Nanobody substitutions against bacterial ribosomal protein uS8

The surface this nanobody covers on bacterial small ribosomal subunit protein uS8 runs from the end of a helix, through a loop and across neighbouring strands, with another loop alongside. It mixes acidic and basic side chains with a few aromatic ones. Every structure and binding effect described here comes from computation, and none has been measured.

Target sequence: MSMSDPVADLLTRIRNANMRNKDSLELLSSRMKLNIVKVLKDEGFITNWELDEKGKFPQLRIWLKYVDDLPVIREIKRISKPGLRLYTKGKDCKPVLNGQGISILSTSKGIMSDRQCRNDNIGGEVLCTVC

Starting nanobody: AVQLQASGGGFVQPGGSLRLSCAASGFTFSLYNMGWFRQAPGKEREFVSYIRLRRGSTYYADSVKGRFTISRDNSKNTVYLQMNSLRAEDTATYYCAKLYDDDDMSSLSAVEYWGQGTQVTVSS

The two are predicted to dock like this:
């Protein structure tokens, strides 16, 4: 177990890389981190990702997105934590900032955005929000 | 597998020009910083130029600044080095390189993968 909260670790590293105006970042991969990153890519918050499996421990490389030298990810917050879980139902899963942002949920069908949760009418634990 | 194939080298008179090309394959070219390094006989490999993935920002060694221009064409997966006003001291094997995103991409330690070299000879 590389950290007590791998979701919080991912979000902190993204925030730090954005503050340093980095093109990309690399961190230890996990299934949870990878699936969150896939949602970020699909929703247009990052440029791309790659999984580097050449070493003993797979590394997740993430390319950050900028417009006019400003990070596309303006804010990224951890919502549900161990010991303080936050849940929502599919039809109650509301858009973040009138659709300008997203929330990312853990559901019985995997990690997905609030948009997908509404489309599939599936609920889950809210992991984080991104805007 | 990553391949970087440099070409365009040759013999040229002082003051002449050459254009080097480096065709890349085996990775997503547009996501990576690319660079040129060179090695003269009996010397260590040294930085020449790099170009960033974002905004295409370019950087040059002092010895080539104003004479060399790096560029990239992401549609052709190719990085170029236009070399003008060539001098005898530019004689070297030129290597293109795939770079890590590093604070000092002019360092040899920033190189993730080296291409095959192409010889440039400037004779007086």

Residues are numbered sequentially along each chain, without an antibody numbering scheme. All substitutions are in the binder, and each round is built on and compared with the current lead. At first that is the starting nanobody, which has no reliably predicted position on the target.

Round 1 makes R52S+R54K+R55K in CDR2, and computed binding goes down. Serine removes a positive charge, while the lysines keep theirs but lack arginine's broad hydrogen-bonding group. Neither design is placed reliably, so contacts cannot explain the drop.

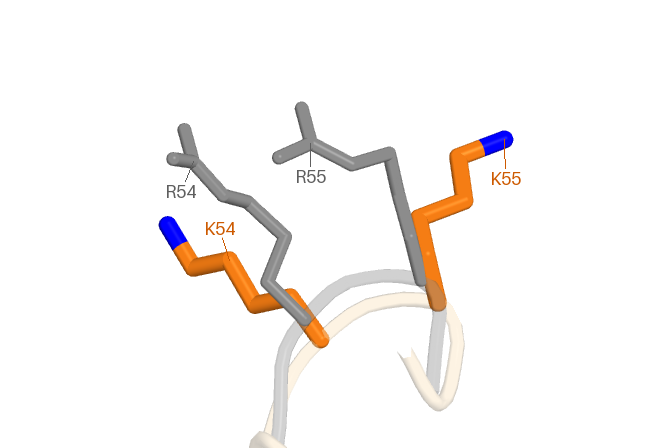
R54K and R55K with the old binder overlaid on the new pose, old side chains gray and new ones orange; target residues, blue in close-ups, are too distant to appear here. Here and below, any dashes link polar atoms that lie close in one sampled model; the text follows the consensus of the predictions, so the two can differ.

With R55N+Y100E, round 2 ranks lower. CDR2 loses a positive charge and CDR3 trades an aromatic ring for an acid, but there is no dependable complex to show which matters.

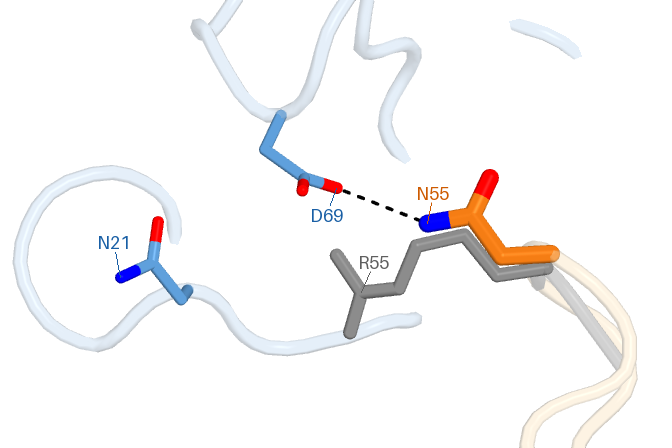
R55N with target Asn21 and Asp69.

Round 3 tries T28D+L31F+M105L, and predicted binding is weaker. CDR1 gains an acid and a bulky ring, alongside a conservative change in CDR3. The binding geometry stays uncertain, and so does the cause.

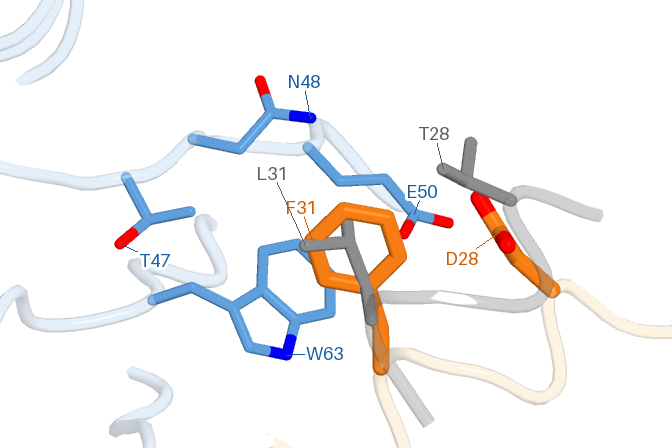
L31F and T28D with target Thr47, Asn48, Glu50 and Trp63.

In round 4, L31V+D101Q decreases predicted affinity. It shortens a CDR1 hydrophobic side chain and neutralizes a CDR3 acid, again with no trustworthy contacts to interpret. The starting nanobody remains the current lead.

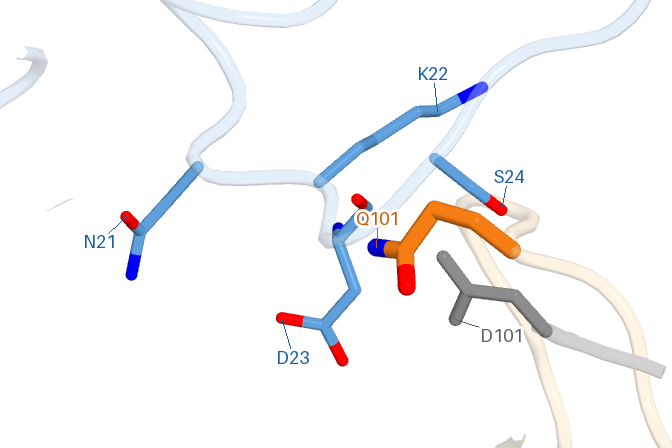
D101Q with target Asn21, Lys22, Asp23 and Ser24.

Round 5 brings R55G+S57T to CDR2, and computed binding goes up. The nanobody now has a credible position on the target, yet neither Gly55 nor Thr57 makes a consistent contact. The effect may be indirect: glycine could allow a loop shape that arginine, lysine and asparagine disfavor, though its part cannot be separated from the threonine's. Both substitutions are carried forward.

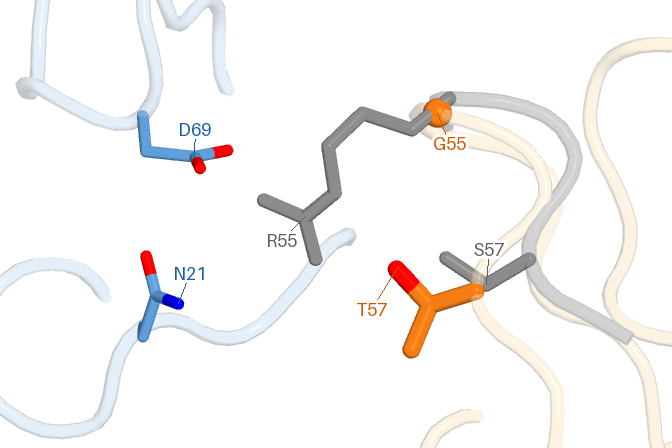
R55G and S57T with target Asn21 and Asp69.

Round 6, L31F+N33I+D101N, ranks far lower. In the current lead, binder Leu31 rests against target Asn48 and Trp63 and makes a backbone hydrogen bond to Trp63, while binder Asn33 hydrogen-bonds to target Asp23. Binder Asp101 hydrogen-bonds along target Lys22, Asp23 and Ser24, despite lying against the like-charged Asp23. The variant cannot be placed reliably. Isoleucine cannot reproduce the side-chain hydrogen bond of Asn33, which is one possible cause.

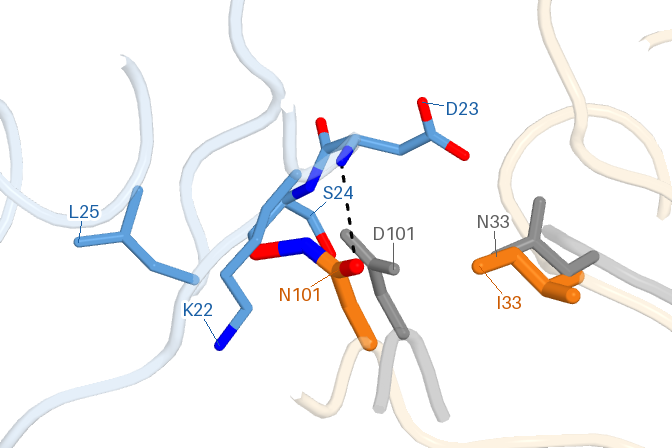
D101N and N33I with target Lys22, Asp23, Ser24 and Leu25.

For Y32L+D102Y in round 7, predicted binding is much weaker. Binder Tyr32 hydrogen-bonds to target Glu50 and Arg61 and leans on Trp63, whereas binder Asp102 only grazes target Lys22. Leucine has neither the hydroxyl nor the ring, so losing Tyr32 is the likelier explanation, although the variant's own contacts are uncertain.

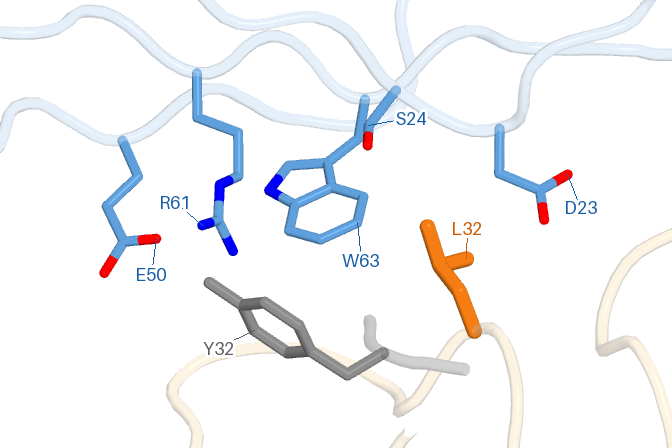
Y32L with target Asp23, Ser24, Glu50, Arg61 and Trp63.

Round 8 combines L31F+R54K, and predicted affinity decreases sharply, leaving no well-defined complex. Binder Arg54 forms salt bridges with target Asp23 and Asp69, hydrogen-bonds to the side chain and backbone of Asn21, and lies against Tyr66. Lysine keeps the charge but probably cannot span that network. Phenylalanine may also fit poorly beside target Trp63.

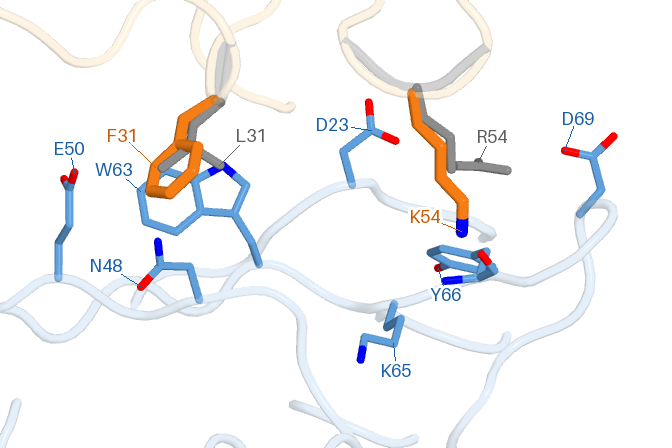
L31F and R54K overlaid on the earlier pose, with target residues including Asp23, Asn48, Trp63, Tyr66 and Asp69.

After D102V+D103L in round 9, computed binding goes down and the binder's placement is uncertain. Binder Asp103 forms salt bridges with target Arg20 and Lys22, and binder Asp102 sits at the fringe of that lysine. Hydrophobic replacements offer this basic patch no countercharge, which plausibly explains the loss. The round 5 design remains the current lead.

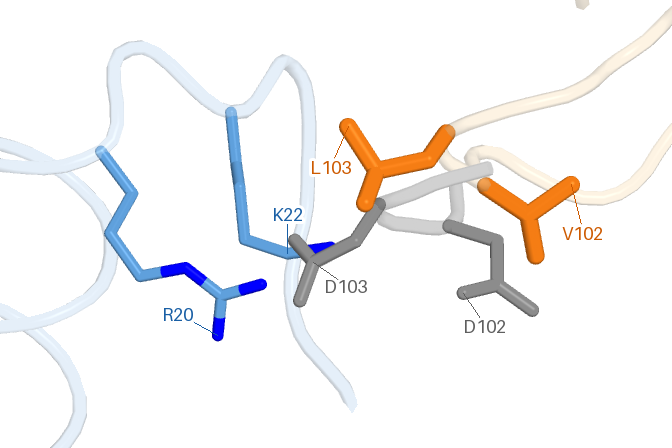
D103L and D102V with target Arg20 and Lys22.

Round 10 introduces T28N+L53V+L108P, and predicted binding is much stronger. The substituted residues' own contacts explain little. Binder Thr28 brushed target Glu50, and Asn28 brushes both Asn48 and Glu50. Binder Val53 gives up the contact Leu53 had with target Asp23, and position 108 makes no lasting contact before or after.

The more suggestive changes are elsewhere. Binder Leu31 now reaches target Glu50, and binder Arg54 settles against target Asp23. Binder Asp101 gains a salt bridge with target Lys22 and leaves Asp23, losing packing and a backbone hydrogen bond but escaping a like charge. Better charge pairing may underlie the gain, though no single substitution can be credited. This becomes the current lead.

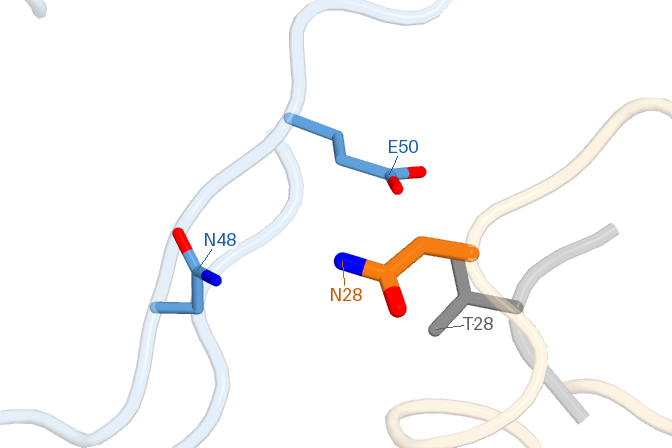
T28N with target Asn48 and Glu50.

Y32R+R52W, in round 11, ranks far lower and yields no dependable complex. Binder Tyr32 hydrogen-bonds to target Glu50 and Arg61 and lies against Glu50 and Trp63. An arginine there might pair with the glutamate, but would bring positive charge near target Arg61. Tryptophan, meanwhile, cannot replace the salt bridge from binder Arg52 to target Asp23.

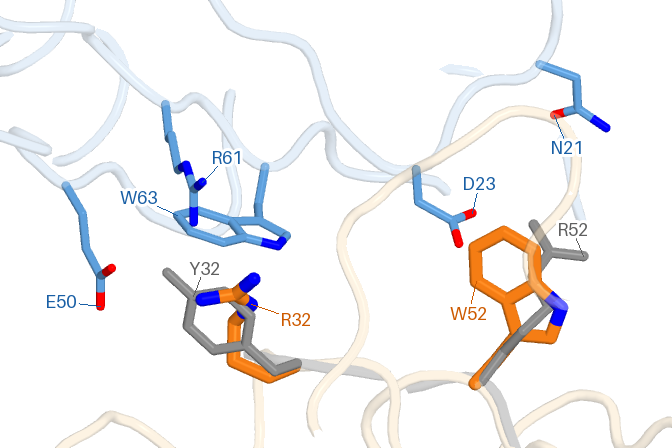
Y32R and R52W overlaid on the earlier pose, with target Asn21, Asp23, Glu50, Arg61 and Trp63.

Round 12 makes L31I+Y100W, and predicted affinity increases. Binder Ile31 keeps leucine's packing against target Asn48, Glu50 and Trp63, along with the backbone hydrogen bond. Binder Tyr100 lay across target Ser24, Glu26 and Arg61 and hydrogen-bonded to the Leu25 backbone. Trp100 loses that bond but extends the packing to target Leu25 and Trp63, and binder Asp102 gains a hydrogen bond to the target Ser24 backbone. The larger ring may cover the strands better, though it is not tested alone. Both substitutions join the current lead.

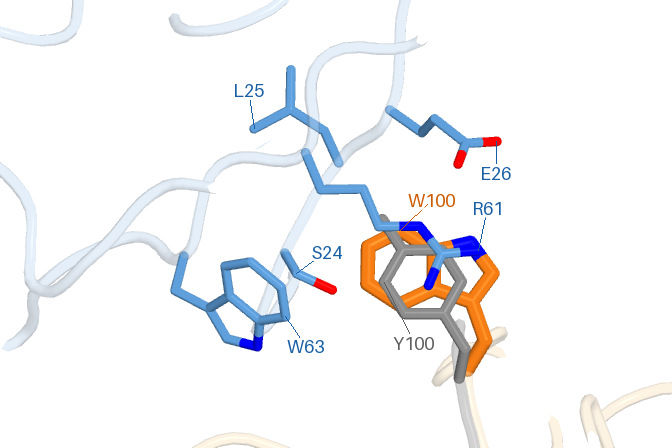
Y100W with target Ser24, Leu25, Glu26, Arg61 and Trp63.

With I31S+R54I+D103E in round 13, computed binding goes down steeply, and the variant has no reliable placement. Serine offers less surface to target Trp63, and isoleucine cannot make the salt bridges of binder Arg54. Glutamate retains the charge facing target Arg20 and Lys22, so it seems the mildest change, although its extra length could matter.

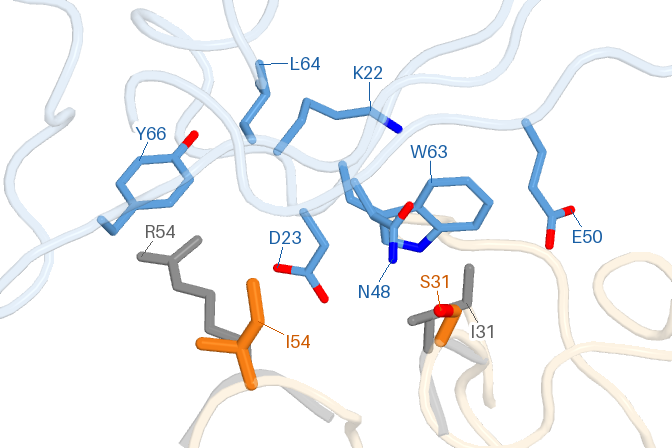
R54I and I31S overlaid on the earlier pose, with target residues including Asp23, Asn48, Glu50, Trp63 and Tyr66.

Round 14 tests I31K+N33K, and predicted binding is far weaker. Binder Ile31 contacts target Glu50 and binder Asn33 now only skims target Asp23, so lysines might look complementary, yet no convincing complex emerges. Nearby acids may not repay the cost of confining long, charged side chains and disturbing the packing against target Trp63.

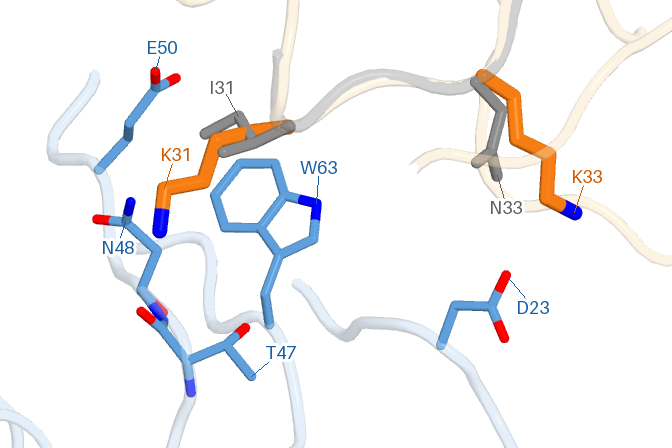
I31K and N33K overlaid on the earlier pose, with target Asp23, Thr47, Asn48, Glu50 and Trp63.

In round 15, R54N+W100F ranks much lower, and its contacts cannot be assigned. Short, neutral asparagine is unlikely to bridge target Asp23 and Asp69 as arginine does, and phenylalanine offers the target's strands less surface than tryptophan. Either or both could be responsible.

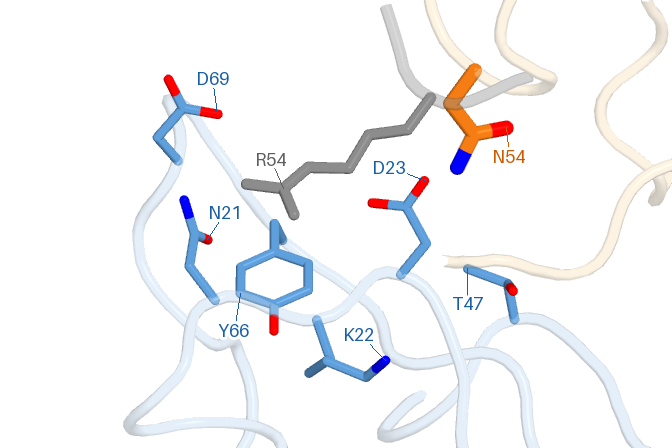
R54N overlaid on the earlier pose, with target residues including Asn21, Asp23, Tyr66 and Asp69.

The best design overall is the one from round 12, carrying T28N+L31I+L53V+R55G+S57T+Y100W+L108P. It ranks far higher than the start, and its interface is predicted with confidence.

Final sequence: AVQLQASGGGFVQPGGSLRLSCAASGFNFSIYNMGWFRQAPGKEREFVSYIRVRGGTTYYADSVKGRFTISRDNSKNTVYLQMNSLRAEDTATYYCAKLWDDDDMSSPSAVEYWGQGTQVTVSS

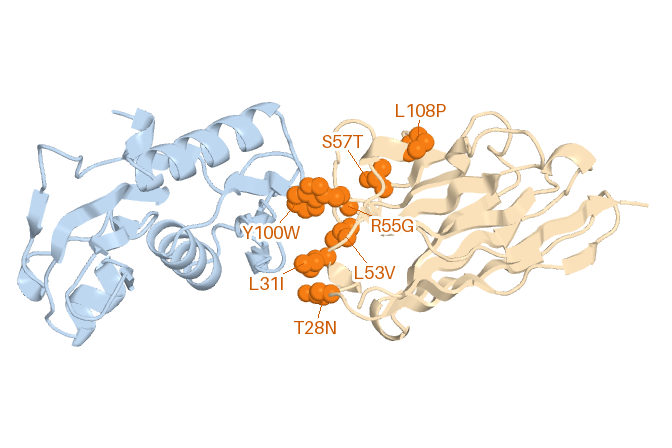
The final complex, with the target pale blue, the binder pale orange and side chains that differ from the start as orange spheres.

Over the target's strands, the predictions favor aliphatic and aromatic packing around Trp63. That means isoleucine or leucine at binder position 31, a broad tryptophan at 100, and a tyrosine at 32 that also hydrogen-bonds to target Glu50 and Arg61.

Around the loops and helix end, they favor matched charges. Binder Arg52 and Arg54 pair with target Asp23, with Arg54 also reaching target Asn21, Tyr66 and Asp69. Binder Asp101, Asp102 and Asp103 gather around target Lys22, with Asp103 also engaging target Arg20, and binder Glu112 pairs with target Arg61. The match is imperfect, since binder Lys98 sits near target Arg61 and binder Asp102 near target Asp23.

Because substitutions always come in groups, the cautions are inferences. The predictions argue against replacing binder Arg54, even with lysine, removing Tyr32, making the CDR3 acids hydrophobic, or putting phenylalanine, a small residue or lysine at position 31. They do support exploring loop positions that make little or no contact, where changes may help the contacting residues sit better.